# Mutating a minibinder against an antitoxin VbhA domain-containing protein

The target is an antitoxin VbhA domain-containing protein from Eubacteriales.

Target sequence: MIGISQNTKLEIAVEIMAAKIAKTSKEGYTINDEKMQQLIKERNEMYIGNEDIINKIIKEYGSEIKRDYNNI

Starting binder sequence: SKEEKENVAGMIIDIISYMAGRQKVSPKNADEIREIEKELENLSVEMLVKFVRELPKFMKLSIEEIISSLKSALEELLAQQ

Computed backbone of the complex, before any changes:
């Protein structure tokens, strides 16, 4: 994946974060739960361009979401 | 607060995006979803919290059923406020 721009990384992170938030909501967590609040904080950091958070989302949540996708 | 409302609305938008992304979405479907998301601005934060609680019920539906269910939930909550 040579030469991935920051905009492409952001698009990937946005998709992963949406899946993580949706999965967390399906597990019964609401906006008032600390687990969901942390995800929303990371989402907000992602959108303002925090590269460390964007990379964390891709690395950590991307692996988790990829595993769930492969459990078809 | 404005921040709380934006956070809950963002959560809703993300969940809808996930549900739609797992399906084939026509341009018409995409327009309908964008309209629903714009109408979220008319809900109070309390109603947005109620709206997000309904979303897990829709996750296994077809795209047309998801859109219909989103519209119905939105109309009901607008009527309550």
């Amino acid at each position: 994946m040579i030469g991935i721009s920051q905009n492409t990384k952001l698009e990937i992170a946005v998709e992963i974060m949406a899946a993580k938030i949706a999965k967390t909501s399906k597990e019964g967590y609401t906006i008032n739960d600390e687990k969901m609040q942390q995800l929303i904080k990371e989402r907000n950091e992602m959108y303002i361009g925090n590269e460390d958070i964007i990379n964390k989302i891709i690395k950590e949540y991307g692996s988790e979401i990829k595993r769930d996708y492969n459990n078809i | 607060s404005k921040e709380e409302k934006e956070n809950v609305a963002g959560m809703i938008i993300d969940i809808i995006s996930y549900m739609a992304g797992r399906q084939k979405v026509s341009p018409k479907n995409a327009d309908e979803i964008r309209e629903i998301e714009k109408e979220l601005e008319n809900l109070s934060v309390e109603m947005l919290v109620k709206f997000v609680r309904e979303l897990p019920k829709f996750m296994k539906l077809s795209i047309e059923e998801i859109i219909s269910s989103l519209k119905s939930a939105l109309e009901e909550l607008l009527a309550q406020q």

All structures and binding outcomes described here are computed predictions, not measurements.

## Aspartate 14 to serine

Problem: The starting binder is the first template. What happens on mutating aspartate 14 to serine in its first helix?

Solution: The candidate is predicted to bind far more weakly and is set aside. Asp14 lies against the target's Ala18, Ile21 and Arg43, forming a salt bridge with the arginine. Serine yields no reliable bound model, probably because a short, neutral side chain cannot replace that charge pair.

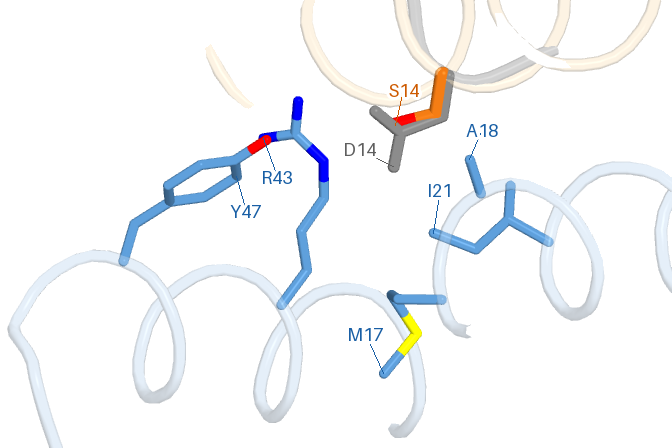
Aspartate 14 (gray) to serine (orange), overlaid on the template's pose, with target residues including Ala18, Ile21 and Arg43 in blue. The close-ups each come from a single predicted structure, whose polar contacts are dashed; a bond that most other predictions lack is treated as absent in the text.

## Arginine 22 to methionine

Problem: How does the binder respond to mutating arginine 22 to methionine, farther along helix 1?

Solution: Predicted binding is much worse, so Arg22 stays. The arginine only grazes the target's Tyr69, yet the methionine candidate cannot be placed with confidence. So faint a contact does not explain the loss.

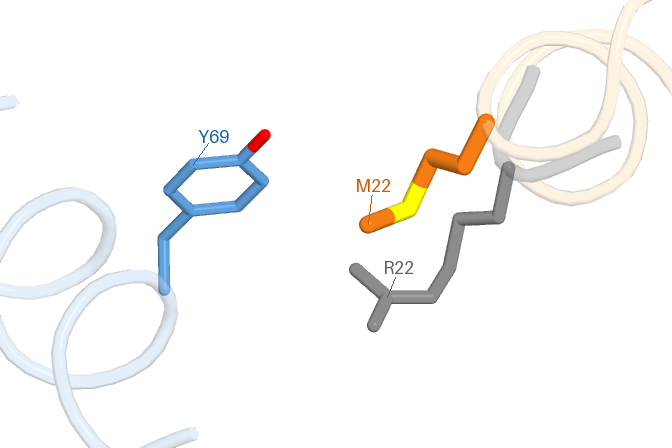
Arginine 22 to methionine, overlaid on the template's pose near the target's Tyr69.

## Lysine 60 to glutamate

Problem: Mutating lysine 60 to glutamate reverses a charge in a binder loop. What follows?

Solution: This candidate is predicted to bind far more tightly and becomes the template. Lys60 has no lasting contact with the target, whereas Glu60 forms a salt bridge with the target's Lys26. The gain could come from that pairing or simply from removing a positive charge that repels Lys26.

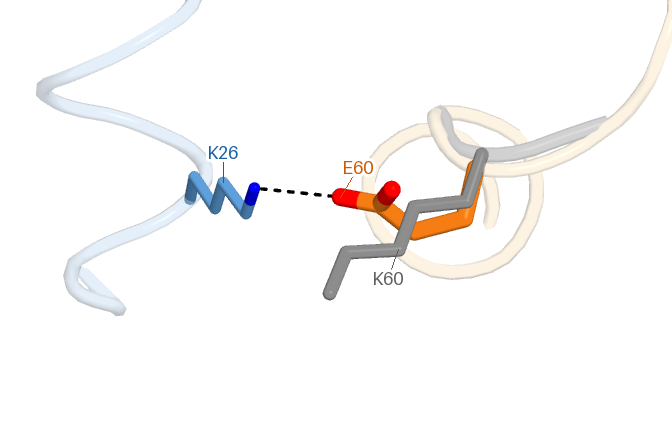
Lysine 60 to glutamate, beside the target's Lys26.

## Arginine 53 to lysine

Problem: What is the effect of mutating arginine 53 to lysine, which preserves a positive charge in helix 3?

Solution: The binder is predicted to bind better, and Lys53 is carried forward. Arg53 makes no consistent contact, while the lysine brushes the target's Thr30. Elsewhere, the binder's Arg22 loses a hydrogen bond to the target's Tyr69. These changes offer no clear reason for the improvement.

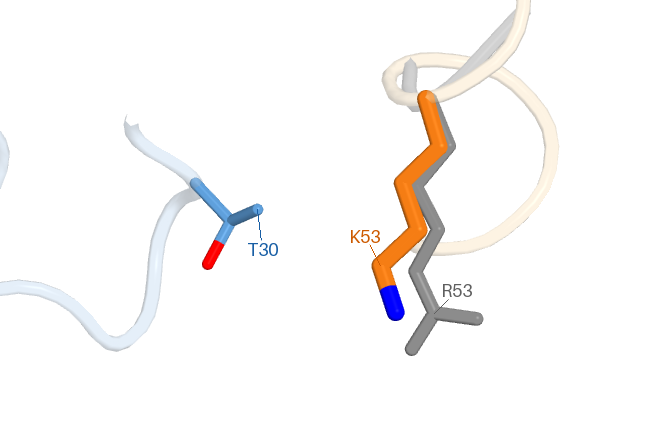
Arginine 53 to lysine, with the target's Thr30.

## Aspartate 14 to serine and glutamate 54 to alanine

Problem: How does a candidate fare with both aspartate 14 to serine in helix 1 and glutamate 54 to alanine in helix 3?

Solution: It is predicted to bind far worse, and neither mutation is kept. No dependable complex emerges. Glu54 has no stable partner on the target, while Asp14 pairs with the target's Arg43. Ser14 alone is already damaging in the starting binder, making it the likely cause.

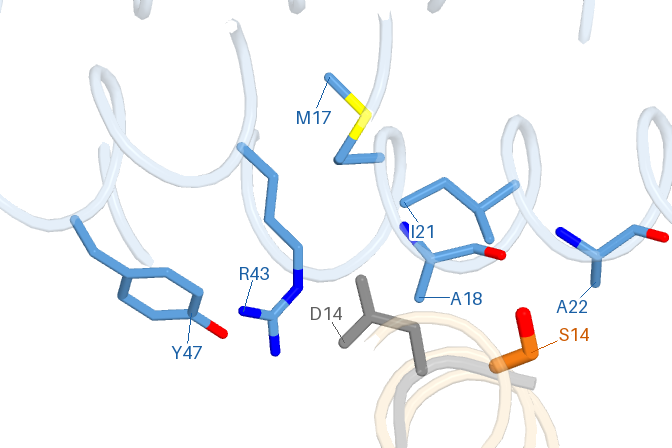
Aspartate 14 to serine, superimposed on the template's pose among the target's Ala18, Ile21, Ala22 and Arg43.

## Methionine 11 to leucine

Problem: Mutating methionine 11 to leucine exchanges one hydrophobic side chain for another in helix 1. Does it matter?

Solution: Much weaker binding is predicted, and the template is unchanged. Met11 nestles against the target's Ile31 and Met36, but the leucine candidate finds no trustworthy pose. This nonpolar patch may need methionine's flexible, unbranched shape.

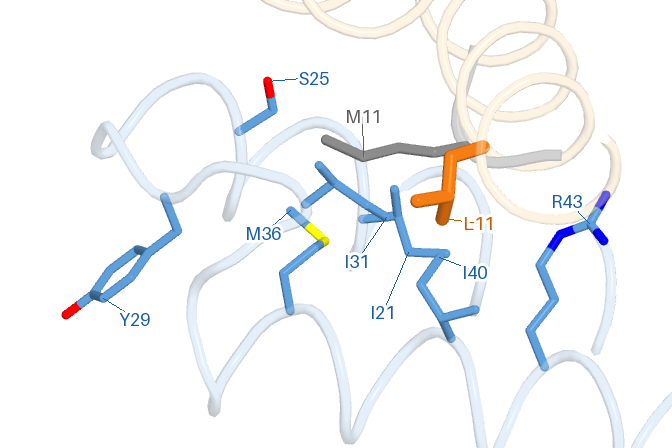
Methionine 11 to leucine, overlaid on the template's pose near the target's Ile31, Met36 and Ile40.

## Glutamate 60 to aspartate

Problem: What does shortening a loop side chain, by mutating glutamate 60 to aspartate, do?

Solution: The candidate is predicted to bind about as well as the template, which keeps Glu60. Either acid forms the salt bridge with the target's Lys26, so length seems unimportant here. The binder's Ile15 also picks up a contact with the target's Ile21, with no evident benefit.

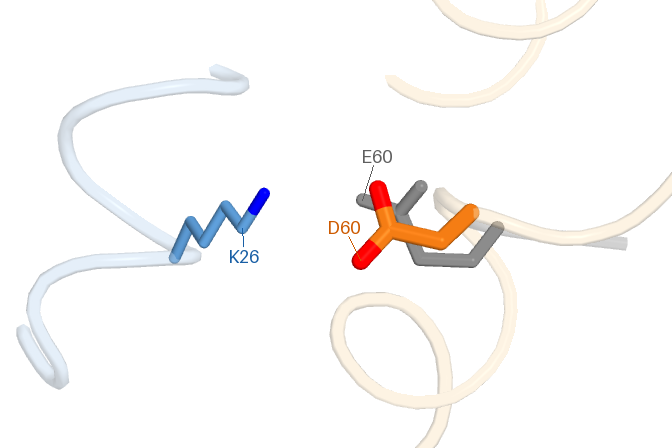
Glutamate 60 to aspartate, next to the target's Lys26.

## Asparagine 7 to glutamate

Problem: Early in helix 1, what comes of mutating asparagine 7 to glutamate?

Solution: The binder is predicted to bind far more weakly, so Asn7 remains. Asparagine rests on the target's Ile40 and hydrogen-bonds to its Asn44. With glutamate, the binder's placement is uncertain. A longer, charged side chain plausibly disrupts the hydrogen bond and sits poorly beside the nonpolar isoleucine.

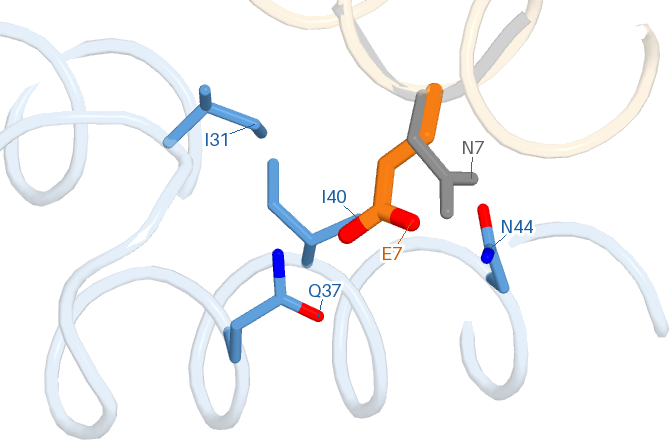
Asparagine 7 to glutamate, laid over the template's pose by the target's Ile40 and Asn44.

## Glutamine 23 to asparagine and valine 49 to arginine

Problem: A candidate combines glutamine 23 to asparagine in a loop with valine 49 to arginine in helix 3. How does it compare?

Solution: It is predicted to bind more tightly, and both mutations enter the template. Position 23 has no steady contact before or after. Arg49 leans on the target's Ile31 as valine does, presumably through the hydrocarbon part of its side chain, and the binder's Ile15 gains contact with the target's Ile21. Neither mutation is tested alone, so neither can take the credit.

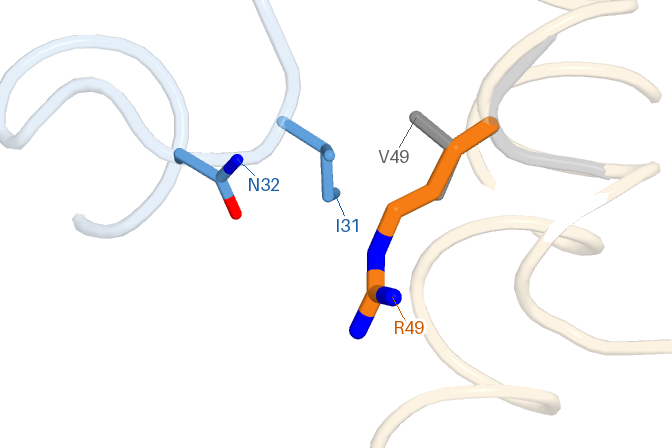
Valine 49 to arginine, with the target's Ile31 and Asn32.

## Aspartate 14 to tyrosine

Problem: What results from placing an aromatic ring in helix 1 by mutating aspartate 14 to tyrosine?

Solution: Binding is predicted to be far worse, and Asp14 is retained. The candidate has no convincing bound arrangement. Tyrosine, like serine, lacks the charge to pair with the target's Arg43. Losses with both a small and a large neutral residue suggest that the carboxylate is what counts.

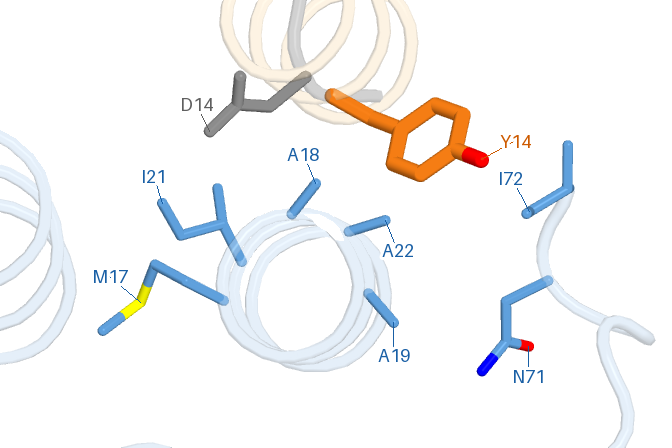
Aspartate 14 to tyrosine, with target residues including Ala18, Ile21, Asn71 and Ile72.

## Asparagine 7 to methionine

Problem: Mutating asparagine 7 to methionine makes this helix 1 position nonpolar. What is the outcome?

Solution: The candidate is predicted to bind much more weakly and is dropped. Met7 touches the target's Ile31 and Ile40 but gives up the hydrogen bond to its Asn44. The binder's Met11 and Pro56 also lose contact with the target's Ile31 and Ser25, respectively. Together with the glutamate result, this points to a need for a compact amide.

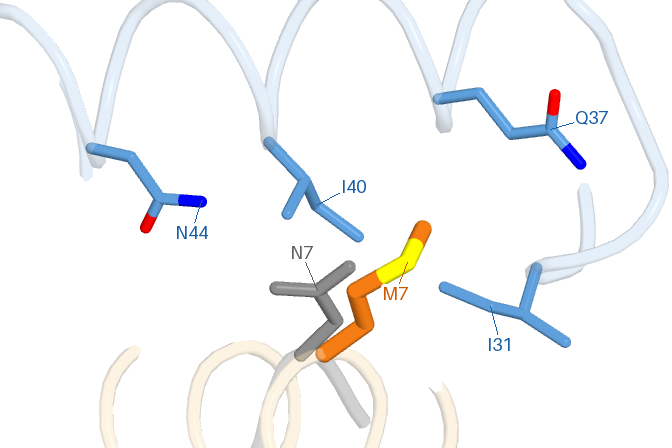
Asparagine 7 to methionine, among the target's Ile31, Gln37, Ile40 and Asn44.

## Tyrosine 18 to phenylalanine

Problem: What happens when mutating tyrosine 18 to phenylalanine removes a hydroxyl from helix 1?

Solution: Far worse binding is predicted, so the template keeps Tyr18. Tyrosine covers the target's Ala19 and Ala22. With phenylalanine the binder adopts a different pose, in which the ring meets the target's Glu15, Ile16, Ala19 and Ile65. The hydroxyl may help favor the original orientation, although no modelled hydrogen bond accounts for this.

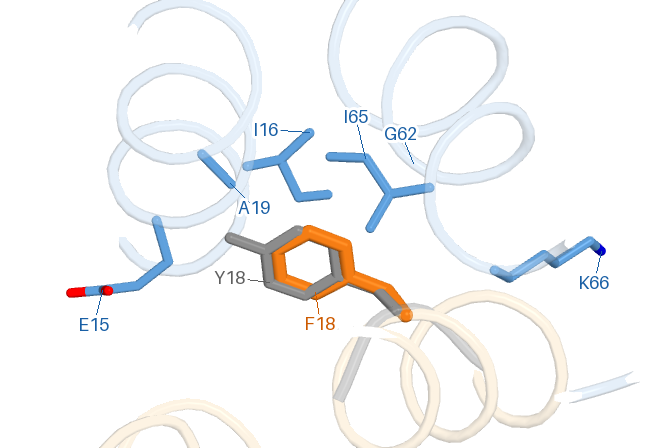
Tyrosine 18 to phenylalanine, with the template laid onto the new pose near the target's Glu15, Ile16, Ala19 and Ile65.

## Isoleucine 15 to asparagine and proline 56 to leucine

Problem: How does the binder take isoleucine 15 to asparagine in helix 1 together with proline 56 to leucine in helix 3?

Solution: It is predicted to bind much worse, and both mutations are discarded. In the template, Ile15 sits against the target's Ile21 and Ala22, and Pro56 against its Ser25 and Lys26. The candidate gives no reliable complex. A polar amide on a nonpolar surface, extra bulk at position 56, or both could be responsible.

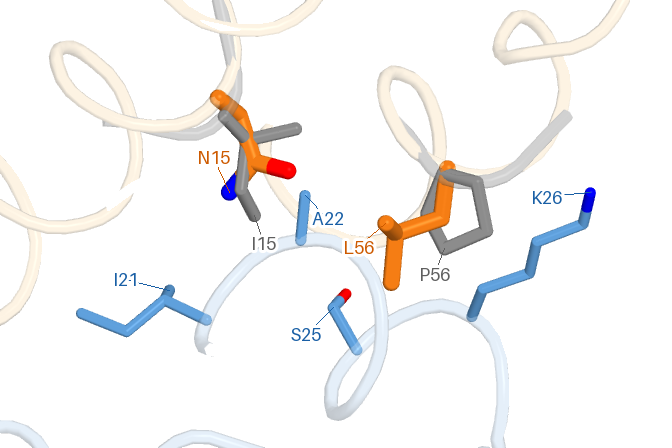
Isoleucine 15 to asparagine and proline 56 to leucine, overlaid on the template's pose with the target's Ile21, Ala22, Ser25 and Lys26.

## Methionine 11 to leucine, alongside Asn23 and Arg49

Problem: With Asn23 and Arg49 now in the template, what does mutating methionine 11 to leucine do?

Solution: Again the candidate is predicted to bind far more weakly, and Met11 stays. This time leucine has a defined position, touching the target's Ile21 and Ile40 as well as methionine's partners, Ile31 and Met36. The contacts alone do not explain the loss, though a branched side chain might reach more neighbors while fitting them less well.

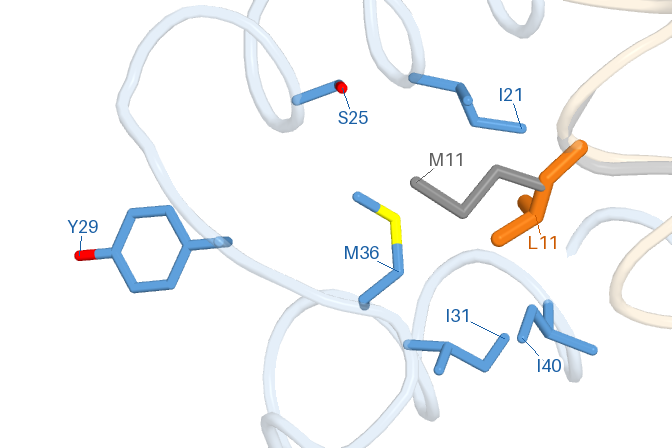
Methionine 11 to leucine, amid the target's Ile21, Ile31, Met36 and Ile40.

## Methionine 11 to glutamine

Problem: Mutating methionine 11 to glutamine keeps a similar length at this helix 1 site. How does the candidate do?

Solution: Predicted binding is far weaker, leaving the template as it is. The binder no longer settles into a credible pose. Glutamine's polar tip is probably a poor substitute for methionine against the target's greasy Ile31 and Met36, so both shape and hydrophobicity appear to matter.

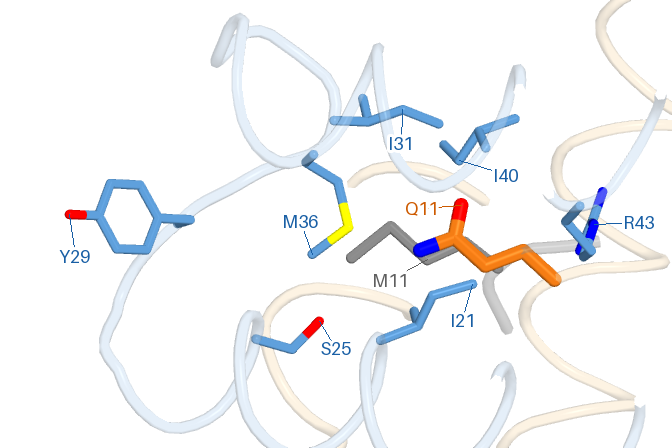
Methionine 11 to glutamine, with target residues including Ile31, Met36 and Ile40.

## Glutamate 60 to serine

Problem: What follows when mutating glutamate 60 to serine makes this loop position neutral?

Solution: Predicted binding is essentially unchanged, and Glu60 is kept. Ser60 loses the salt bridge to the target's Lys26 and makes no other steady contact. The bridge therefore seems dispensable, which suggests that the earlier gain here comes mainly from removing the binder's lysine.

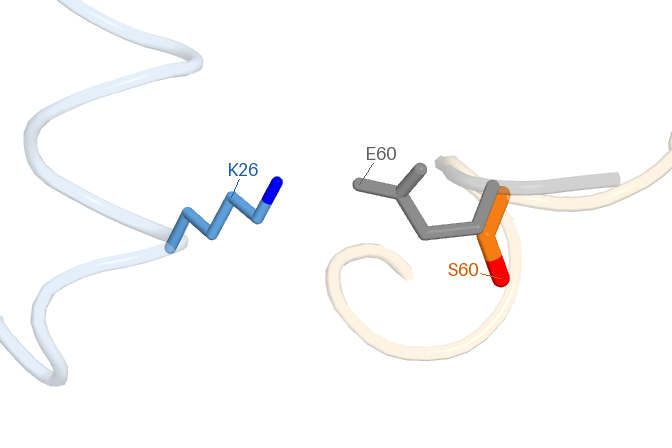
Glutamate 60 to serine, near the target's Lys26.

## Isoleucine 15 to tryptophan

Problem: What is the effect of enlarging a hydrophobic residue in helix 1 by mutating isoleucine 15 to tryptophan?

Solution: This candidate is predicted to bind far worse and is not adopted. Ile15 fits against the target's Ile21 and Ala22, whereas tryptophan leaves the bound arrangement unresolved. Its double ring is probably too large for the space between the two helices.

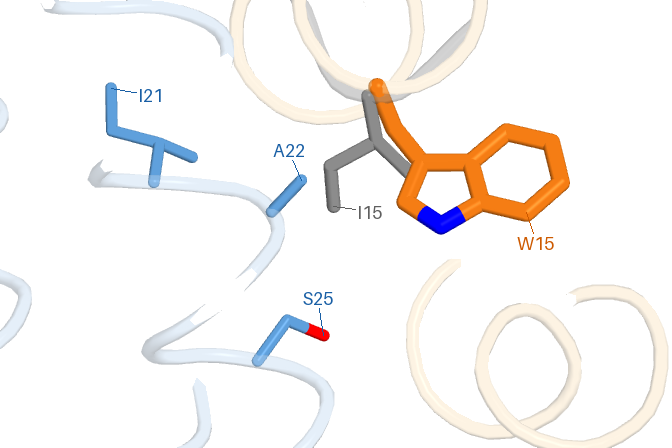
Isoleucine 15 to tryptophan, superimposed on the template's pose by the target's Ile21, Ala22 and Ser25.

## Proline 56 to aspartate

Problem: Mutating proline 56 to aspartate adds a negative charge to helix 3. What changes?

Solution: The binder is predicted to bind more weakly, so Pro56 remains. Proline presses against the target's Ser25 and Lys26, which aspartate only skims. The binder's Ile15 also loses the target's Ile21, and its Met59 loses the target's Lys26. No salt bridge appears in compensation, so proline's compact ring seems more useful here than a charge.

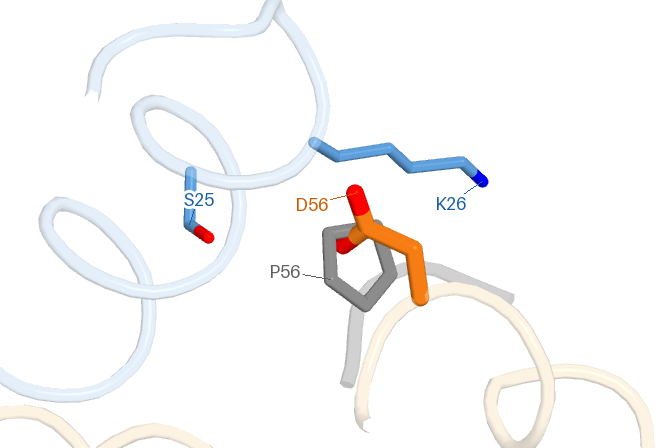
Proline 56 to aspartate, beside the target's Ser25 and Lys26.

## Tyrosine 18 to alanine and methionine 59 to glycine

Problem: What comes of pairing tyrosine 18 to alanine in helix 1 with methionine 59 to glycine in helix 3?

Solution: Much weaker binding is predicted, and neither mutation is carried forward. Tyr18 contacts the target's Ala19 and Ala22, and Met59 its Ala22 and Lys26. Without these side chains, no dependable pose is found. Lost packing around Ala22 is a likely cause, and glycine may also loosen the helix, but the two mutations' effects cannot be separated.

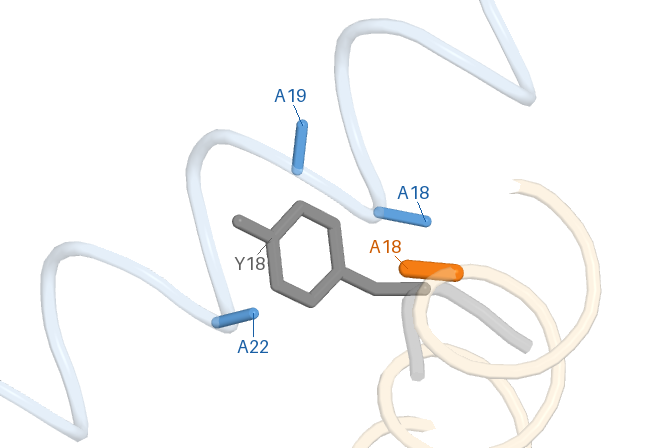
Tyrosine 18 to alanine, overlaid on the template's pose with the target's Ala18, Ala19 and Ala22.

## What this target wants from a binder

The best design in the series carries glutamine 23 to asparagine, valine 49 to arginine, arginine 53 to lysine and lysine 60 to glutamate. It is predicted to bind far more tightly than the starting binder, and its interface is modelled with confidence.

Final binder sequence: SKEEKENVAGMIIDIISYMAGRNKVSPKNADEIREIEKELENLSVEMLRKFVKELPKFMELSIEEIISSLKSALEELLAQQ

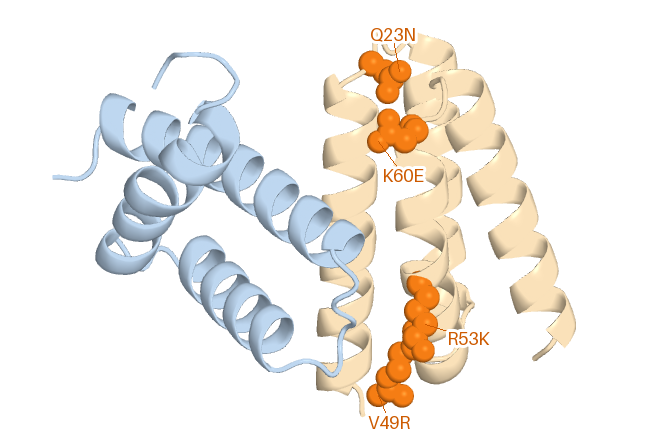
The final complex, with the target pale blue, the binder pale orange and the side chains that differ from the start as orange spheres.

The predictions favor an interface carried largely by the binder's first helix. They call for a small hydrogen-bonding amide at position 7 for the target's Asn44, a flexible methionine at 11 for its Ile31 and Met36, and a carboxylate at 14 for its Arg43. A medium-sized hydrophobic residue at 15 suits the target's Ile21 and Ala22, and tyrosine at 18 suits its Ala19 and Ala22. The binder's Arg22 is also preferred over methionine, for unclear reasons.

In helix 3, the favored design sets Pro56 and Met59 against the target's Lys26 and has lysine at 53. Its Arg49, favored together with Asn23, joins Val8 against the target's Ile31. At binder position 60, glutamate, aspartate and serine serve about equally.

The predictions argue against lysine at 60, neutral residues at 14, longer side chains at 7, branched or polar ones at 11, great bulk at 15, loss of the hydroxyl at 18 and aspartate at 56.